Side-chain replacements in a nanobody against an Acetobacteraceae cupin

The target, a cupin from Acetobacteraceae: MKIAYLYGNLAKHEPFTIRVMMPAHSVIAPHTHNLDEMLTIISGSLDHYTGPKMNPSEGLHMEAGGFVHLPVNMAHALKAGDSGAVLQVSGVGPFVMVYVDPKDDPQHK

The starting nanobody: QLQLVESGGGLVQAGGSMRLSCAASGTGKILVMGWHRQAPGKQRELVARIVAQYPVYDDSVKGRFTISRDNTKNTVYLQMNSLKVEDTAVYYCAARGMTVPGGPIIKTTYWGQGTQVTVSS

Predicted structure:
């Protein structure tokens, strides 16, 4: 997974914009942010899930031009499609990710 | 820097109920609060944690324990119902906090000193 930093400092209370490249079939597990997140699909496709679980019947398919606003502390998750996905994320920082289930945190042992 | 103070532990009969409280004070933003426990001779293990409005429970306590948080007081609660002798342990409050110094975000886990819960048959 790669990140492009377009604007702002993610550690500060100021506007920011980044782009996230998700490889094909990659998953970002259910997590929250301490901000209102504006998420736009730039290319490829993904399934987007709201709430603390990734129930397969509840995923919303999104392609380029798709948009979602995530209110502060709303949990969501993403699963990239066969071609992967590039998404753009903007909001007012700081931008912090907290996984709902600690077992999903890559730094958890 | 966060300081955590637990309260509410003690002795209770099997089948009974008990409520633990943990108040966080200090500086920094609290991201996660939760409870772990350590029985004699065992490792400390997660009991419950709450991220925003989303609780997660260990399987051994689902349906019996409820975690809740009062954000206005930075306080987390653990309501323990239908207590079993196996729930006997030292219960530790945990919080993951964030410092925002204008540079990289630093996340730190803070622990309380623990409160003993003893369930007698």
């Amino acid at each position: 997974m790669k990140i492009a930093y377009l604007y702002g400092n993610l550690a500060k209370h100021e506007p920011f914009t980044i782009r996230v490249m998700m490889p094909a079939h990659s998953v970002i597990a259910p997590h929250t942010h301490n901000l209102d997140e504006m998420l736009t699909i730039i290319s490829g496709s993904l399934d987007h899930y709201t709430g603390p679980k990734m129930n397969p019947s509840e995923g919303l398919h999104m392609e380029a031009g798709g948009f979602v606003h995530l209110p502060v502390n709303m949990a969501h998750a993403l699963k990239a499609g066969d071609s992967g996905a590039v998404l753009q994320v903007s909001g007012v920082g700081p931008f912090v990710m907290v996984y709902v289930d600690p077992k999903d945190d890559p730094q958890h042992k | 820097q966060l300081q955590l103070v637990e309260s509410g532990g003690g002795l209770v009969q099997a089948g009974g109920s008990m409520r633990l409280s943990c108040a966080a004070s200090g500086t920094g933003k609290i991201l996660v609060m939760g409870w772990h426990r350590q029985a004699p001779g065992k490792q400390r293990e997660l009991v419950a944690r709450i991220v925003a409005q989303y609780p997660v429970y260990d399987d051994s306590v689902k349906g019996r324990f409820t975690i809740s948080r009062d954000n206005t007081k930075n306080t987390v609660y653990l309501q323990m119902n239908s207590l079993k002798v196996e729930d006997t342990a030292v219960y530790y409050c945990a919080a993951r906090g964030m410092t925002v110094p204008g540079g990289p975000i630093i996340k730190t886990t803070y622990w309380g000193q623990g409160t003993q819960v003893t369930v007698s048959s």

The site lies mostly on loops of the cupin. The nanobody's CDR2 rests against target Thr32, Pro52, Asn73, Ala75 and the stretch from Val98 to Pro102, while CDR1 and CDR3 meet around target Val96. All structures and outcomes here are computed, and none has been checked by experiment. Numbering is sequential along each chain, with no antibody scheme, and residues are the nanobody's unless marked as the target's.

The first variant puts arginine in place of Lys107 in CDR3 and ranks worse than the start, which remains the working design. The lysine hydrogen-bonds to the backbone of target Met97, whereas the variant has no reliable placement. Since the charge is unchanged, the shape of the side chain's tip may matter.

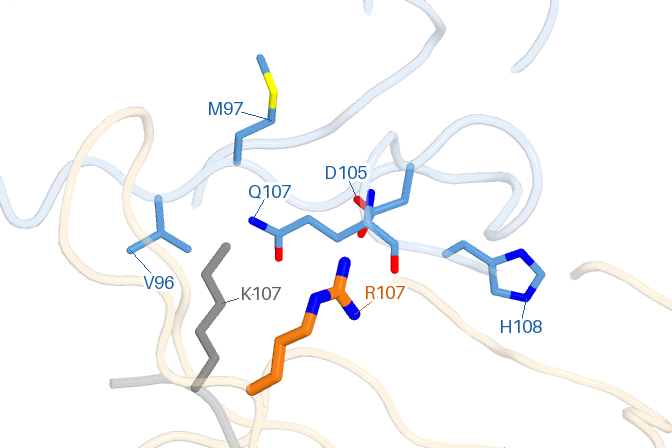
Lys107 (old, gray) and arginine (new, orange) are overlaid on the earlier pose near target Val96, Met97 and Gln107 (blue). Each close-up shows one of several predicted models, with close polar atoms joined by dashes; the text follows the consensus of the predictions, so the two can differ.

Isoleucine in place of Leu31 in CDR1 comes out behind in the prediction. Leucine lies against target Val96 and Val98, and with its isomer the binding position becomes uncertain. Branching closer to the backbone may fit these valines less well.

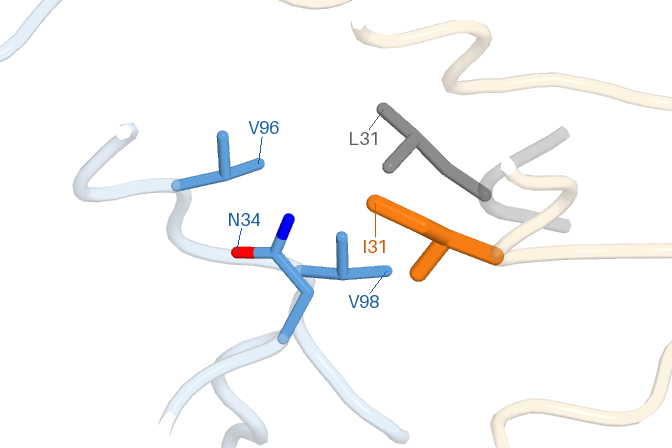
Isoleucine replaces Leu31 beside target Asn34, Val96 and Val98.

Tryptophan in place of Val51 in CDR2 is predicted to weaken binding. Valine nestles among target Thr32, Val98 and Val100, a space probably too small for an indole ring. No dependable complex emerges.

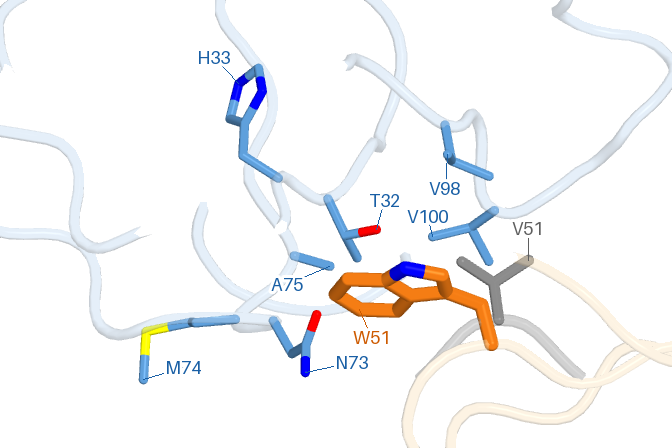
Tryptophan in place of Val51 is laid onto the earlier pose among target Thr32, Val98 and Val100.

Arginines in place of both Gly103 and Lys107 in CDR3 rank worse. The glycine only grazes target Ala11, the lysine bonds to target Met97, and the variant cannot be placed with certainty. Arg107 already falls behind alone, so the effect of Arg103 is unclear.

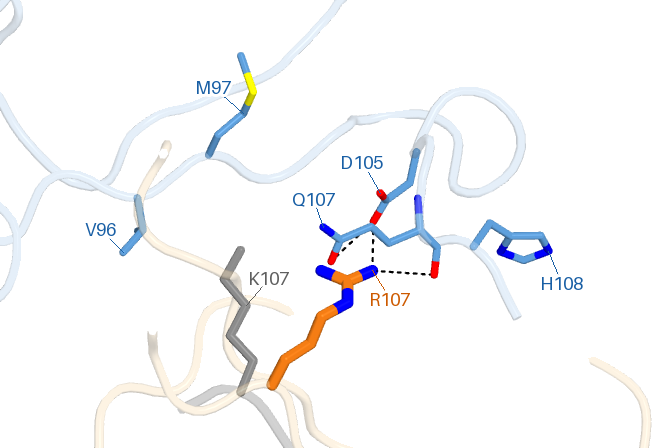
Arginine replaces Lys107 near target Met97, Asp105 and Gln107.

With arginine in place of Met98 in CDR3, the design comes out behind in the prediction. Methionine offers target Val96 a flexible, nonpolar partner. A charged group plausibly suits that patch less, though the new geometry is unresolved.

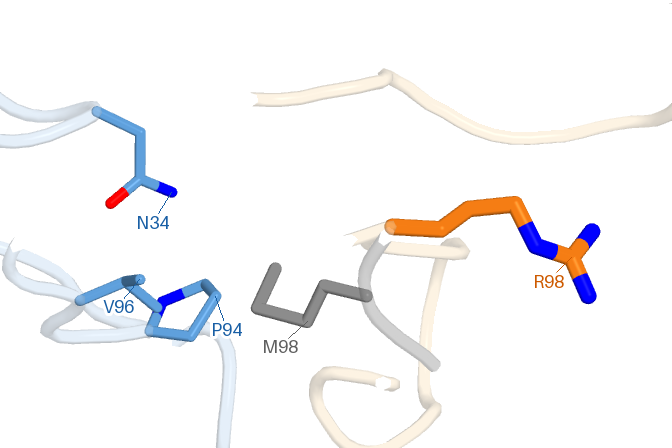
Arginine in place of Met98 is overlaid on the earlier pose with target Asn34, Pro94 and Val96.

Arginine in place of Tyr54 in CDR2 is predicted to weaken binding. Tyrosine sits against target Thr32, Pro52, Ala75 and Val100 and hydrogen-bonds to the backbone of that alanine. The variant finds no clear seat, perhaps for want of the rigid ring.

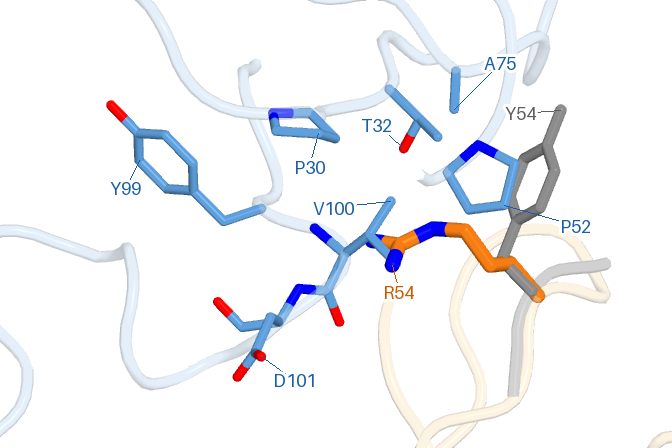
Arginine in place of Tyr54 appears on the earlier pose amid target Thr32, Pro52, Ala75 and Val100.

Next, isoleucine in place of Lys29 in CDR1 ranks worse. Lysine only brushes target Asn34, and the variant's position is uncertain, so the contacts do not explain the loss.

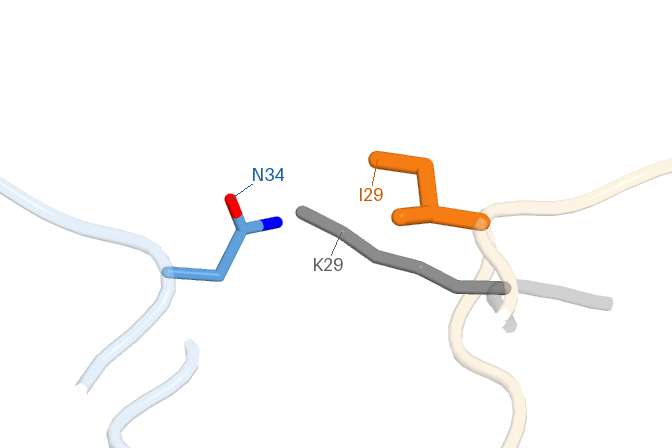
Isoleucine replaces Lys29 near target Asn34.

Glutamine in place of Tyr54 comes out behind in the prediction, with no trustworthy arrangement of the complex. An amide could in principle bond to the backbone of target Ala75, but like arginine it lacks the aromatic ring that seems to fill this hollow.

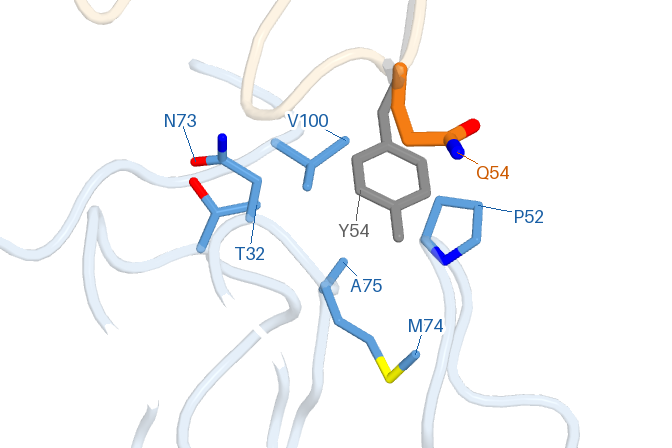
Glutamine in place of Tyr54 is laid onto the earlier pose by target Thr32, Pro52 and Ala75.

A variant with leucine in place of Lys29 and tryptophan in place of Met98 ranks worse. The old residues meet target Asn34 (faintly) and Val96, respectively, and the new contacts cannot be read reliably. Either replacement could be responsible.

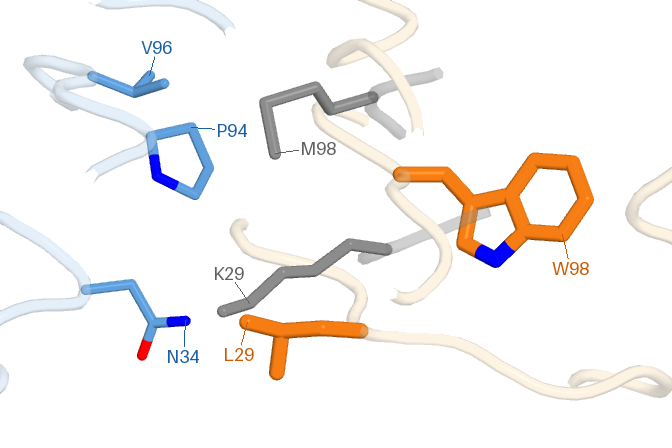
Leucine for Lys29 and tryptophan for Met98 are shown with target Asn34, Pro94 and Val96.

Lysine in place of Pro104 in CDR3 is predicted to strengthen binding and enters the working design. Proline makes no lasting contact, and lysine only skims target Ala11. Elsewhere, however, Lys29 now rests on target Asn34, and the nanobody's Val100 on target Ala11. The benefit may be indirect, with the loop settling differently once freed of proline's backbone constraint.

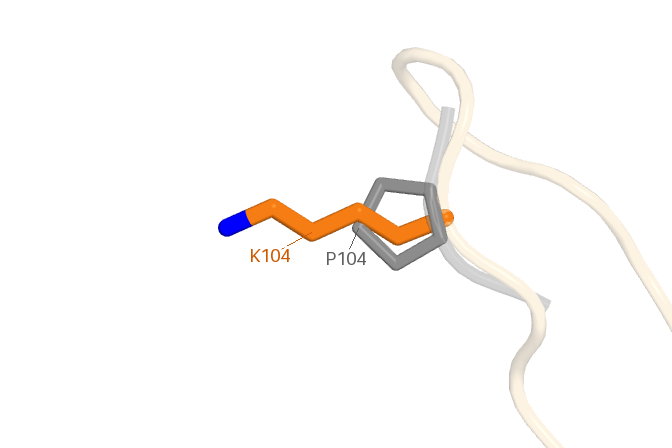
Lysine replaces Pro104, with no target residue close enough to draw.

Lysine in place of Arg49 in CDR2, together with valine in place of Ile105 in CDR3, ranks far worse than this new working design. Arginine hydrogen-bonds to the backbone of target Tyr99 and Val100 and leans on target Pro102, while isoleucine covers target Ala11 and Val96. Both new side chains are shorter and may not reach, but the complex is poorly defined and their effects cannot be separated.

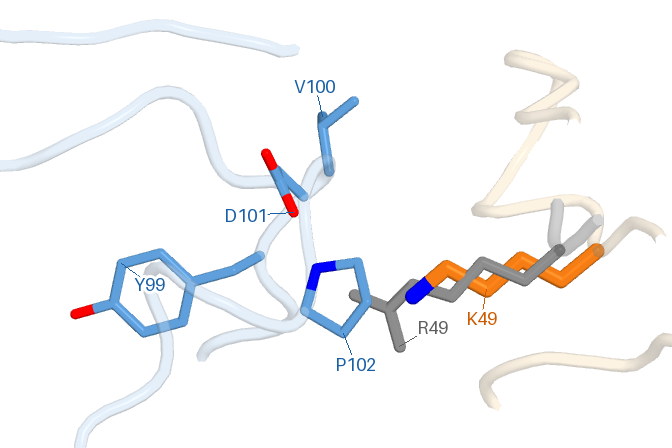
Lysine replaces Arg49 beside target Tyr99 through Pro102.

Tryptophan in place of Arg49 ranks about level, and the working design keeps arginine. The backbone hydrogen bonds disappear while contact with target Pro102 stays. An aromatic face against proline may make up for the lost bonds.

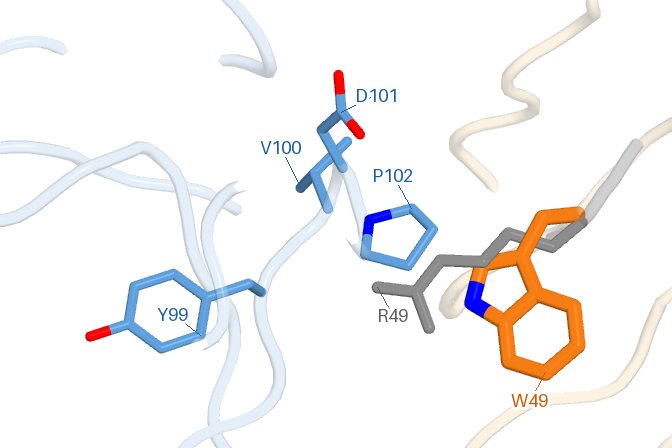
Tryptophan replaces Arg49 beside target Tyr99 through Pro102.

Leucine in place of Arg96 and methionine in place of Lys107, both in CDR3, come out far behind in the prediction. Arginine scarcely reaches target Gln107, and methionine's side chain cannot donate lysine's hydrogen bond to target Met97. That loss may contribute, but the variant has no settled placement and neither replacement is tested alone.

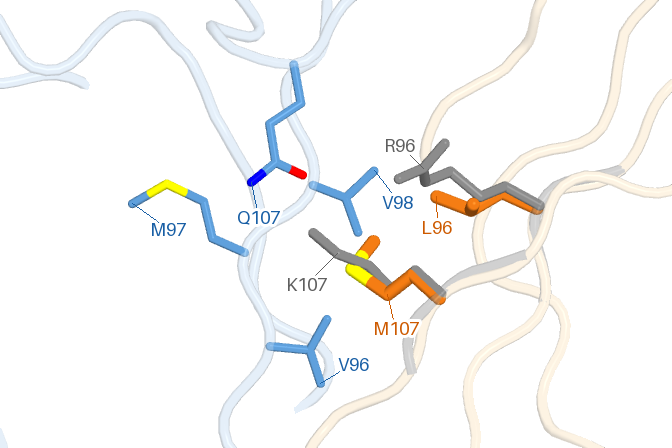
Leucine for Arg96 and methionine for Lys107 are overlaid on the earlier pose with target Val96, Met97, Val98 and Gln107.

Tryptophan in place of Val56 in CDR2 ranks far better and is carried forward. Valine touches target Val100 and Asp101. Tryptophan lies against target Asp101 and Pro102 and hydrogen-bonds to the aspartate. The indole likely suits this spot by offering both a broad face for the proline and an NH donor for the acid.

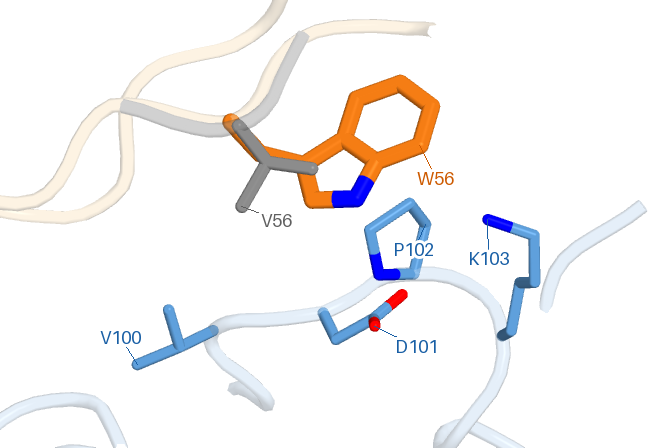
Tryptophan replaces Val56 beside target Val100, Asp101 and Pro102.

Leucine in place of the nanobody's Val100, with proline back in place of Lys104, is predicted to weaken binding. Valine rests on target Ala11, whereas leucine merely grazes target His13. Neither residue at 104 holds a steady contact. The result fits the earlier preference for lysine there, though the lost packing could also matter.

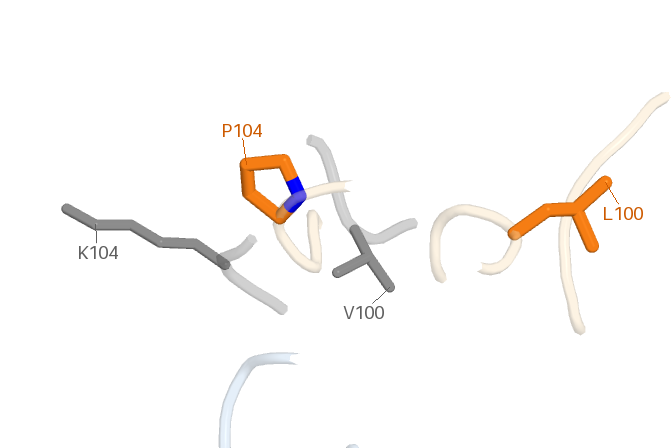
Leucine for Val100 and proline for Lys104 are shown with the old nanobody laid onto the new pose and no target residue near enough to draw.

With asparagine in place of Tyr54, the design ranks far worse. Asparagine still reaches target Pro52 and Val100 but loses target Thr32, Met74 and Ala75, including the backbone hydrogen bond. It appears too short to span the space that tyrosine fills.

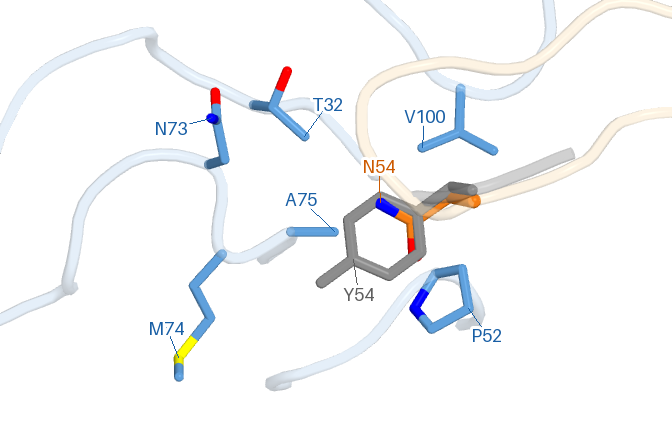
Asparagine replaces Tyr54 among target Thr32, Pro52, Met74, Ala75 and Val100.

Glutamate in place of Lys29 and tyrosine in place of Val32, both in CDR1, come out ahead in the prediction and are kept. Glutamate retains the contact with target Asn34 and adds a hydrogen bond, presumably accepted from the amide. Tyrosine lies against target Val98, which valine hardly reaches, and the nanobody's Val100 gains contact with target Pro94. Either replacement or both may supply the gain.

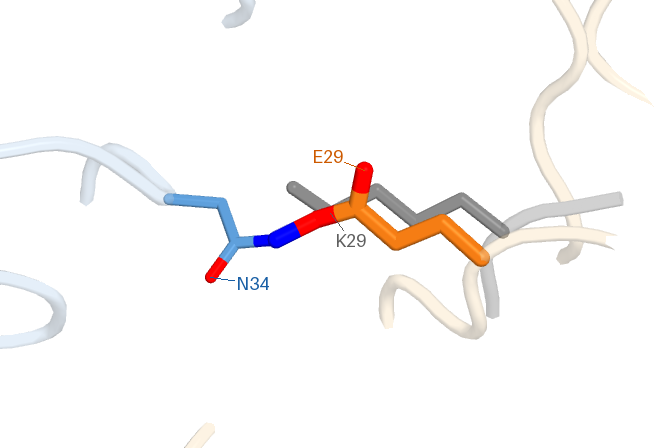
Glutamate replaces Lys29 beside target Asn34.

This working design is the best overall. It carries Glu29, Tyr32, Trp56 and Lys104, ranks far better than the start, and has a well-defined predicted interface.

Its sequence: QLQLVESGGGLVQAGGSMRLSCAASGTGEILYMGWHRQAPGKQRELVARIVAQYPWYDDSVKGRFTISRDNTKNTVYLQMNSLKVEDTAVYYCAARGMTVPGGKIIKTTYWGQGTQVTVSS

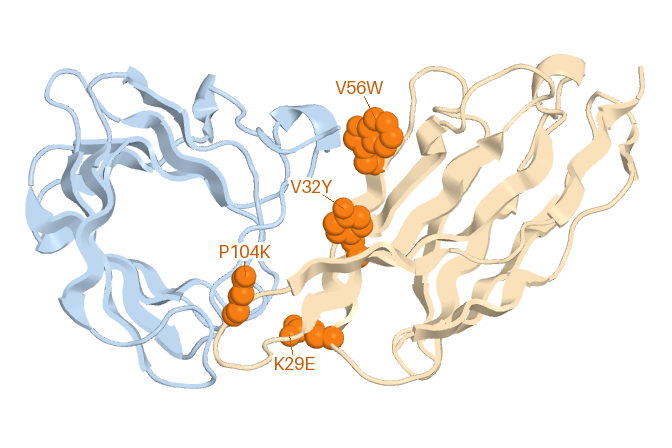
The final complex shows the target in pale blue and the nanobody in pale orange, with side chains that differ from the start as orange spheres.

Against this cupin, the predictions favor aromatic side chains that also hydrogen-bond in CDR2: Tyr54 among target Thr32, Pro52 and Ala75, and Trp56 against target Asp101 and Pro102. Arginine or tryptophan at 49 serves about equally beside that proline. Around target Val96 and Val98 they favor well-fitted nonpolar residues, namely Leu31, a small Val51, Met98 and Ile105. They also favor Glu29 and Tyr32 as a pair, facing target Asn34 and Val98, and lysine over proline at 104. Lys107 is worth keeping, although its hydrogen bond is not among the final contacts.

The predictions disfavor trading the ring at 54 for a polar chain, tryptophan's bulk at 51, isoleucine at 29 or 31, and arginine at 98 or 107. Even a replacement that preserves charge or size can fall behind, so shape appears to count as much as chemical class.